Fitting a nanobody to an acidic patch on TsaE

How does a binder grip a surface that mixes water-loving carboxylates, exposed backbone and small hydrophobic patches? That is the problem at this site on TsaE, a tRNA threonylcarbamoyladenosine biosynthesis protein from an Omnitrophica bacterium. All structures and binding effects here are computed, not measured.

The target sequence: MPGVTRTSKSEEETMGLAARFARHLKKGDIVALKGELGAGKTVFVKGAASALGIDPDSVNSPTFVIMNHYPGKTALYHFDLYRLEKPQEISSVNFDEYFYGDGICFIEWPERLGGLLPENHWLVELRHKSEDQRDLCISYPSNPRQKFSL

The starting nanobody: QVQLQESGGGLVQAGGSLRLSCAASGGTFSIRIMGWFRQAPGKEREFVAASHNRYGLTYYADSVRGRFTISRDNAKNTVYLEMNSLKPEDTAVYYCAARTRRRSNFLSAESYDFWGQGTQVTVSS

Computed backbone of the complex, before any changes:
């Protein structure tokens, strides 16, 4: 199986794994986050943000505003596309400014993007395993042999 | 109301080690992040390391990553900075800082509400 899989037993552990993953991120990177509602996608973003110098308590789900911007040495753009269902709604947002810019993008519900999601992206899949347990699978689909460690 | 007191500074040879301590008192329940900054003569105060009190998450400036370790003893309301493989460029006054307010960035000094008086670290070659 390409990528790295880990089991997380708590929100704290999910944040720790996300922070260790985020040390591999470079400006311009895109992280697509897949998982059902409540699978821990925003918790993952909180942990990753801390590795970029962003207080995890300041990170909230941008479901209603589509995107939150966290300025810094490397900007973090946190998208939640859950509410963008119609093609016209997707096309009305200028994603290219962010996806091809110098920040790091974290995208919840990337399925809504279709062909707008750049080919070169990290994929994080969070799957519910039990009440407090999640499986995290992290990969780079365009280069499945991309090396990184958690 | 929060008061911070540093200790553990001193003179050490290059390659040596020191451990700094920062004890917090007063209003400590409200502290969200504790960290260390340093200021060399003629330079601005710069970020060194921080520890988030709730999540156990730590962050380090690139210049110290792998050499310095921040840790926290919640029972004593104390944060530590273990400094290894010290270099002359680490010479500075080291300040403990605490943050009680929610802000997004924790790397800038102005985001911290409370400061210690500083402790001198001098690394000789």
């Amino acid at each position: 199986m390409p990528g790295v899989t880990r089991t997380s037993k708590s929100e704290e552990e999910t944040m720790g794994l996300a922070a260790r993953f985020a040390r591999h991120l470079k400006k311009g990177d895109i992280v697509a986050l897949k998982g059902e509602l409540g699978a821990g996608k925003t918790v993952f973003v909180k942990g990753a943000a801390s590795a970029l110098g962003i207080d995890p308590d300041s990170v909230n789900s941008p479901t209603f505003v589509i995107m939150n911007h966290y300025p810094g040495k490397t900007a973090l753009y946190h998208f939640d596309l859950y509410r963008l269902e119609k093609p016209q709604e997707i096309s009305s947002v200028n994603f290219d400014e962010y996806f091809y810019g110098d920040g790091i993008c974290f995208i919840e519900w990337p399925e809504r993007l279709g062909g707008l999601l750049p080919e070169n992206h990290w994929l994080v899949e969070l799957r519910h395993k039990s009440e407090d347990q999640r499986d995290l699978c992290i990969s780079y689909p365009s280069n499945p042999r991309q090396k990184f460690s958690l | 109301q929060v008061q911070l007191q540093e200790s553990g500074g001193g003179l050490v040879q290059a390659g040596g080690s020191l451990r700094l301590s920062c004890a917090a008192s007063g209003g400590t329940f409200s502290i969200r992040i504790m960290g260390w900054f340093r200021q060399a003569p003629g330079k601005e105060r710069e970020f060194v390391a921080a520890s988030h009190n709730r999540y156990g998450l730590t962050y380090y400036a690139d210049s110290v990553r792998g050499r310095f370790t921040i840790s926290r003893d919640n029972a004593k309301n104390t944060v530590y900075l273990e400094m290894n493989s010290l270099k002359p460029e680490d010479t500075a006054v080291y300040y403990c800082a605490a943050r009680t307010r929610r802000r997004s960035n924790f790397l800038s000094a102005e985001s911290y509400d409370f400061w210690g008086q500083g402790t001198q670290v001098t690394v000789s070659s």

Numbering runs sequentially along each chain, and all mutations are in the binder. Initially, the binder's Arg32 and Arg99 form salt bridges with target Asp57 and Asp55, respectively. Its CDR2 loop covers target Met15 and Pro56, while CDR3 pairs with the backbone of target Gly53 and Asp55.

With Tyr55Trp, the binder's predicted affinity falls. The CDR2 tyrosine lies against target Met15, Pro56 and Asp57 and hydrogen-bonds to that aspartate. Tryptophan is bulkier and lacks the hydroxyl, which may matter, but its complex cannot be modelled reliably.

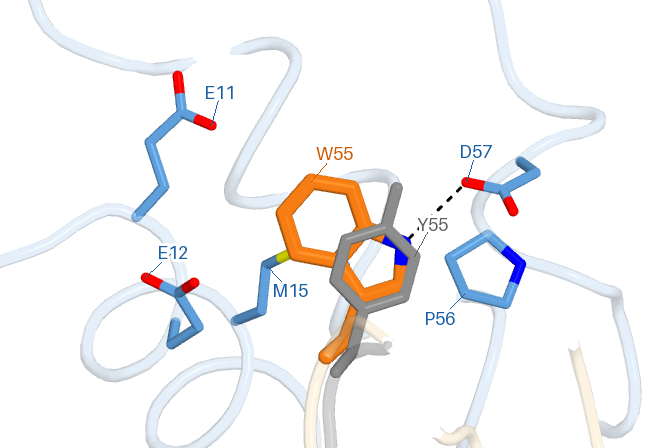
Tyr55Trp, with the old side chain in gray, the new in orange, and target residues including Met15, Pro56 and Asp57 in blue. Here and below, any dashes link polar atoms that lie close in one sampled model; the discussion ignores those that don't recur across predictions.

Compared with the start, the design carrying Gly56Pro, Arg99Phe and Phe106Leu shows a loss of predicted affinity. It gives up the salt bridge to target Asp55 and the aromatic ring lying over target Gly53, Ile54 and Asp55, while proline constrains CDR2. No dependable pose emerges to show which matters.

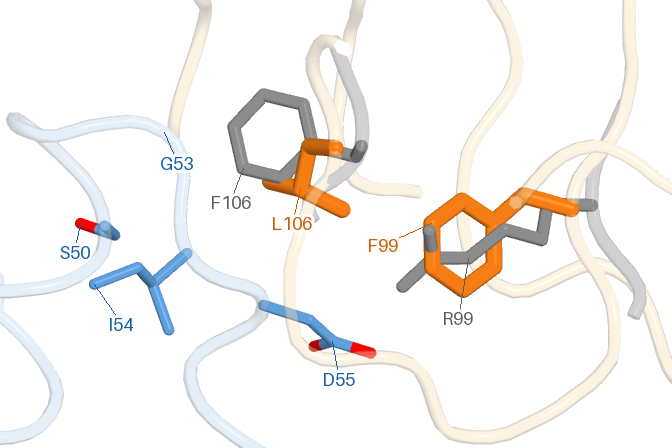
Phe106Leu and Arg99Phe near target Gly53, Ile54 and Asp55.

Tyr59Asn, Asn105Asp and Phe106Pro together are a predicted impairment. The binder's Tyr59 originally touches target Ala51 and Leu52, and its Phe106 shares a backbone hydrogen bond with target Gly53. Proline could disturb that pairing, although the new arrangement is uncertain.

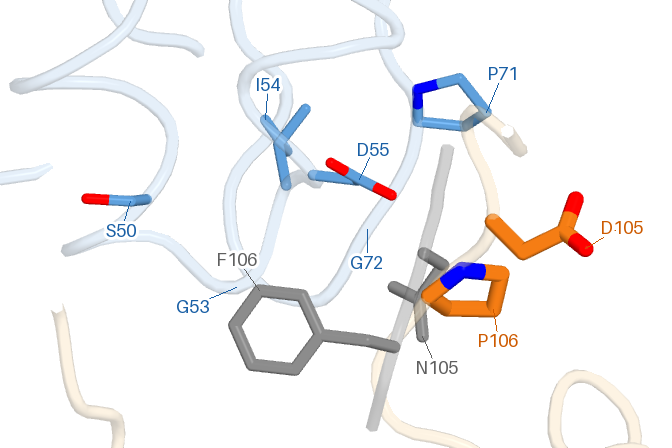
Phe106Pro and Asn105Asp, laid onto the earlier pose, near target Gly53, Asp55 and Gly72.

Relative to the start, Ile33Val, Tyr55Gly and Ser104Ala make the nanobody a poorer binder in the model. Its placement is unclear, but glycine removes the whole side chain covering target Met15 and Pro56, a plausible cost.

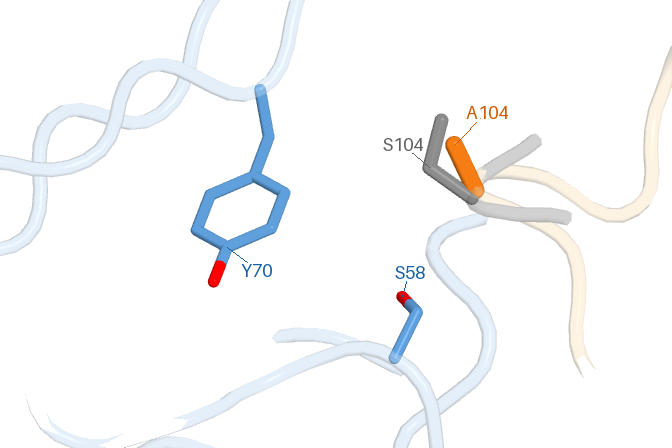
Ser104Ala near target Ser58 and Tyr70.

The design with Tyr55Phe, Leu57Ser and Leu107Pro ranks below the start for predicted binding. It loses the hydroxyl available to target Asp57 and the leucines resting on target Met15 and Gly53. Any of these losses could contribute, and the new contacts are unresolved.

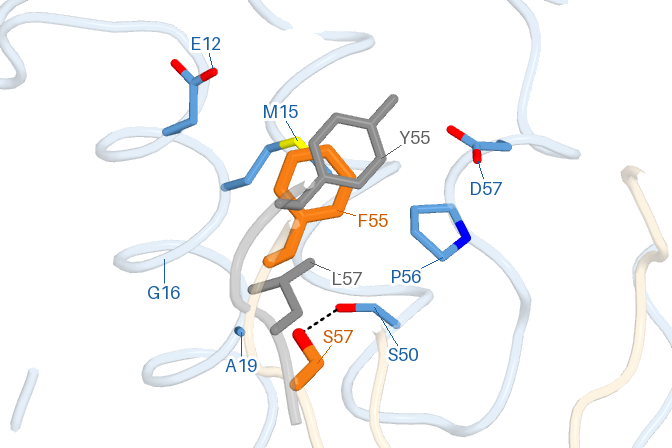
Tyr55Phe and Leu57Ser near target Met15, Pro56 and Asp57.

Modelled with the target, the design carrying Arg102Lys, Ser104Asp and Asn105Thr is seemingly a stronger binder than the start. In CDR3, Thr105 hydrogen-bonds to the backbone of target Gly53, which asparagine only grazes, and Asp104 keeps the backbone bond to target Asp55. Lys102 still touches target Asp57 but loses arginine's hydrogen bond, and the binder's His52 loses its bond to target Asp55. The threonine bond may outweigh these losses, though no design isolates it. All three mutations carry forward.

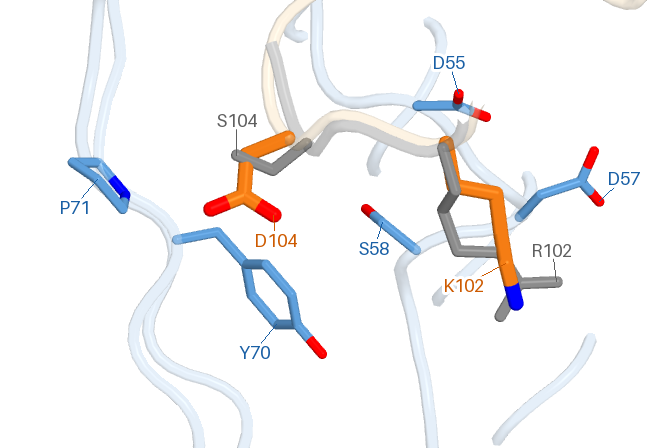
Ser104Asp and Arg102Lys near target Asp55, Asp57 and Ser58.

With Arg99Leu, Arg101His and Arg103Tyr added, predicted affinity falls sharply. Of these arginines, only Arg99 makes a firm contact, with target Asp55. Removing so much positive charge beside an acidic loop may hurt, but there is no trustworthy pose to check.

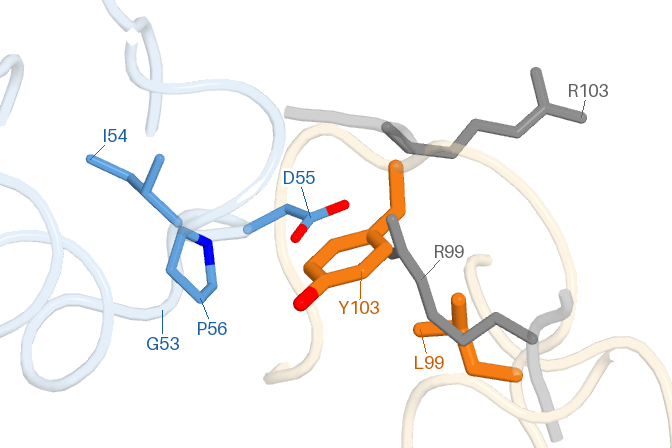
Arg103Tyr and Arg99Leu near target Gly53 through Pro56.

Compared with the best design so far, the binder carrying Arg99Leu alone shows a large gain in predicted affinity. Leucine gives up the salt bridge and only brushes target Asp55. That aspartate now gains a salt bridge from the binder's Arg32 and a backbone hydrogen bond from its Arg103, although some packing by binder Tyr59 and Phe106 is lost. Perhaps removing Arg99 admits better-placed partners. The mutation is kept, and it suggests that the previous loss involves Arg101His, Arg103Tyr or both.

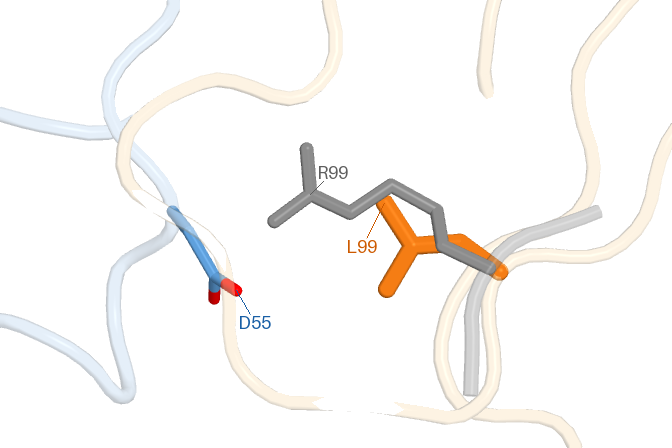
Arg99Leu beside target Asp55.

On this new background, Tyr55Arg, Tyr59Leu and Arg103Lys are a predicted impairment. Arg55 keeps contact with target Met15 and adds a salt bridge to target Asp57, Leu59 still meets target Ala51, and Lys103 retains the backbone bonds to target Asp55 and Ser58. These contacts do not explain the loss.

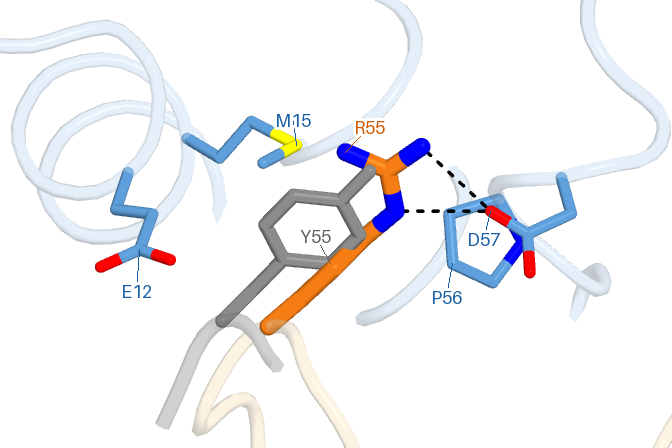
Tyr55Arg near target Met15, Pro56 and Asp57.

Relative to the best design so far, Thr100Val, Ser108Thr and Ser111Asn make the nanobody a better binder in the model. None of these CDR3 positions touches the target steadily, before or after, but the binder's His52 gains a hydrogen bond to target Asp57. The effect may be indirect, through loop shape. All three are kept.

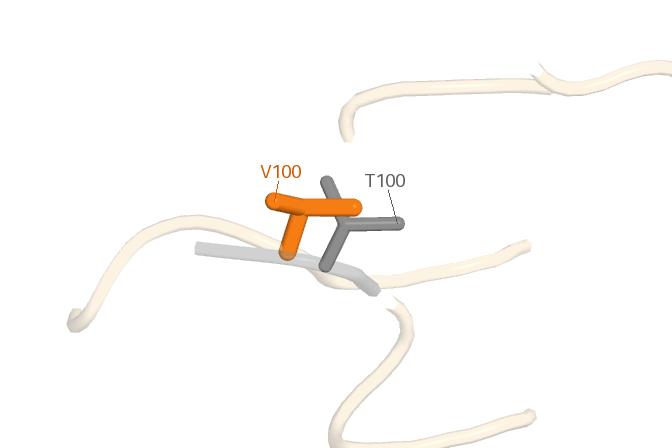
Thr100Val, with no target residue close enough to draw.

Against that design, the variant with His52Thr, Leu99Phe and Asp104Leu ranks far lower for predicted binding. Phe99 presses on target Asp55, and Leu104 adds contact with target Tyr70 and Pro71. However, the short Thr52 loses histidine's bond to target Asp57 and most of its contact with target Pro56, while the binder's Lys102 and Arg103 lose contacts with the aspartates. Extra hydrophobic packing seems a poor trade for this network.

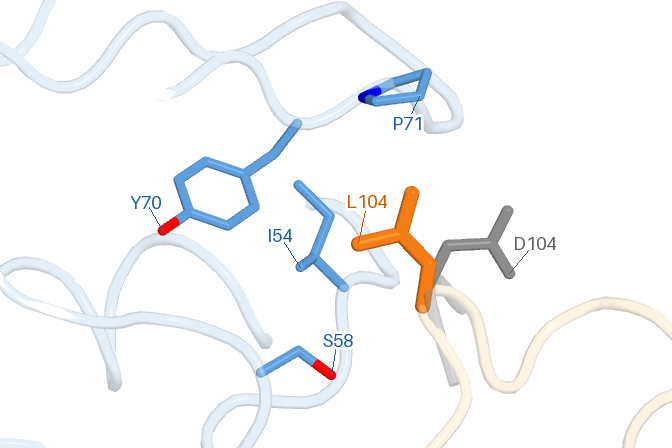
Asp104Leu near target Ser58, Tyr70 and Pro71.

Modelled with Leu57Phe, Leu99Ala and Leu107Tyr, the nanobody is seemingly a much weaker binder than the best design so far. Aromatic rings may crowd the spots where leucines meet target Met15 and Gly53, and alanine may leave a gap, but the model finds no convincing complex.

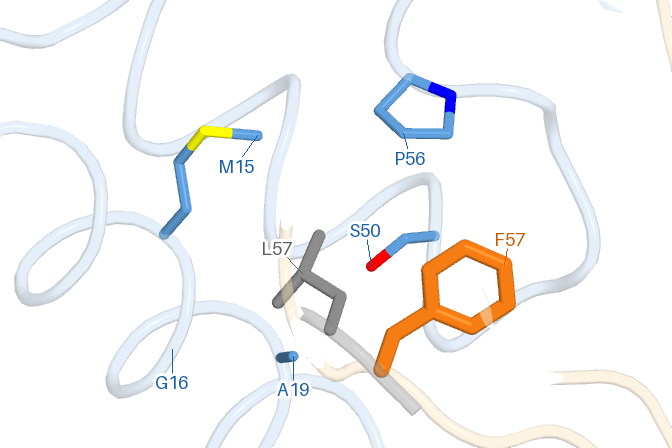
Leu57Phe near target Met15, Gly16 and Ala19.

With Tyr55Arg, Arg103Tyr and Leu107Arg, predicted affinity drops steeply. Charged side chains replace those lying on target Met15, Pro56 and Gly53, and tyrosine might disturb the backbone bonds from binder position 103 to target Asp55 and Ser58. Without a reliable pose, both explanations are tentative.

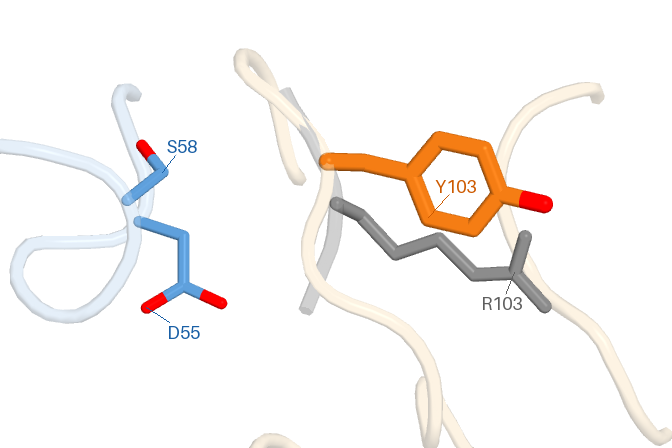
Arg103Tyr near target Asp55 and Ser58.

Compared with the best design so far, the binder carrying Arg54His, Leu57Met and Tyr59Arg shows a large loss of predicted affinity. Beforehand, Arg54 only skims target Glu12, Leu57 meets target Met15, and Tyr59 covers target Ala51 and Gly53. Arginine may suit that uncharged patch poorly, though its position is unresolved.

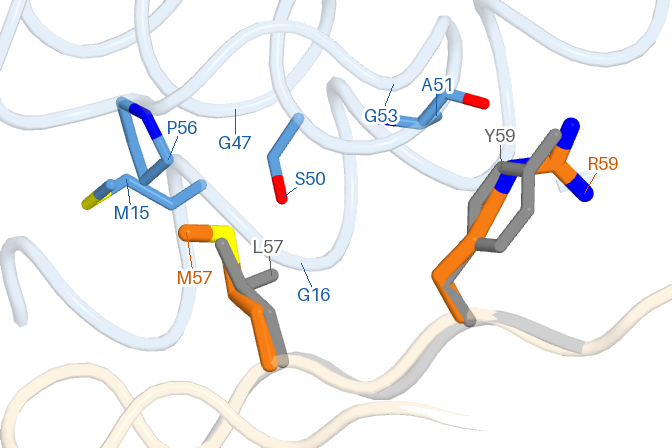
Leu57Met and Tyr59Arg near target Met15, Ala51 and Gly53.

Arg54Phe, Tyr59Ile and Leu99Phe together are predicted to be a severe impairment. Phe54 still only skims target Glu12, Ile59 shifts to target Ser50 and Ala51, and Phe99 presses on target Asp55. Target Asp57 loses its packing with binder Arg32 and its hydrogen bond from binder His52. A ring at position 99 may disrupt this network, but it is never tested alone.

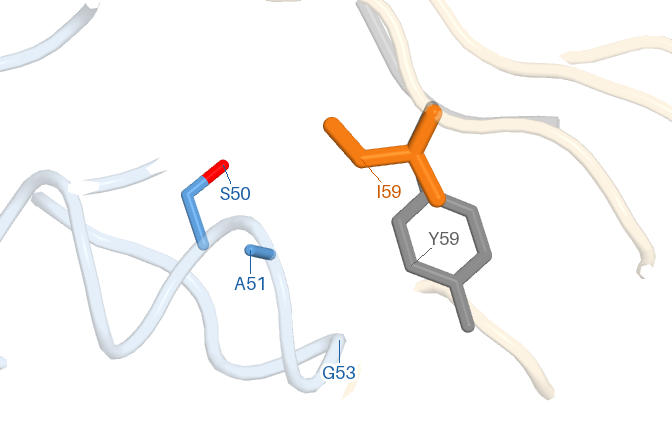
Tyr59Ile near target Ser50, Ala51 and Gly53.

The best design overall carries Arg99Leu, Thr100Val, Arg102Lys, Ser104Asp, Asn105Thr, Ser108Thr and Ser111Asn. It ranks far above the start for predicted binding, with a confidently modelled interface.

Its sequence: QVQLQESGGGLVQAGGSLRLSCAASGGTFSIRIMGWFRQAPGKEREFVAASHNRYGLTYYADSVRGRFTISRDNAKNTVYLEMNSLKPEDTAVYYCAALVRKRDTFLTAENYDFWGQGTQVTVSS

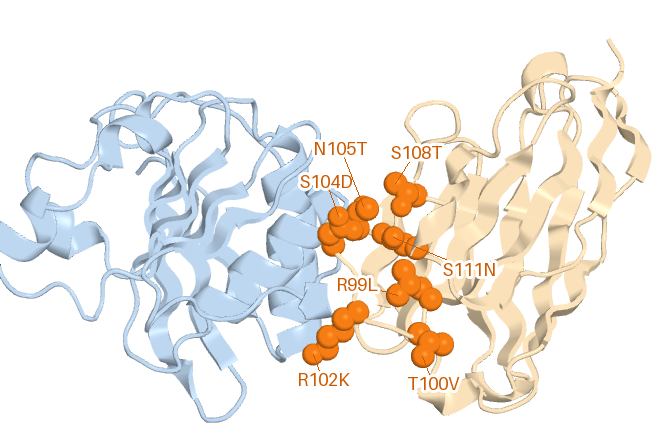
The final complex, with the target pale blue, the binder pale orange and the mutated side chains as orange spheres.

The predictions favor a binder that surrounds target Asp55 and Asp57 with well-placed polar partners: arginine at position 32 to bridge both, and histidine at 52 and tyrosine at 55 to hydrogen-bond to Asp57. CDR3 holds the same target loop through the backbone of Arg103 and Asp104 and a hydrogen bond from Thr105. Around this center, the binder's Tyr55 and Leu57 cover target Met15, while its Tyr59, Phe106 and Leu107 gather around target Gly53.

At binder position 99, the predictions favor leucine over arginine, despite the lost salt bridge. They disfavor tryptophan at 55 and, on the weaker evidence of combined mutations, phenylalanine at 99, tyrosine at 103, and replacing His52 or the aromatic and leucine side chains around the center.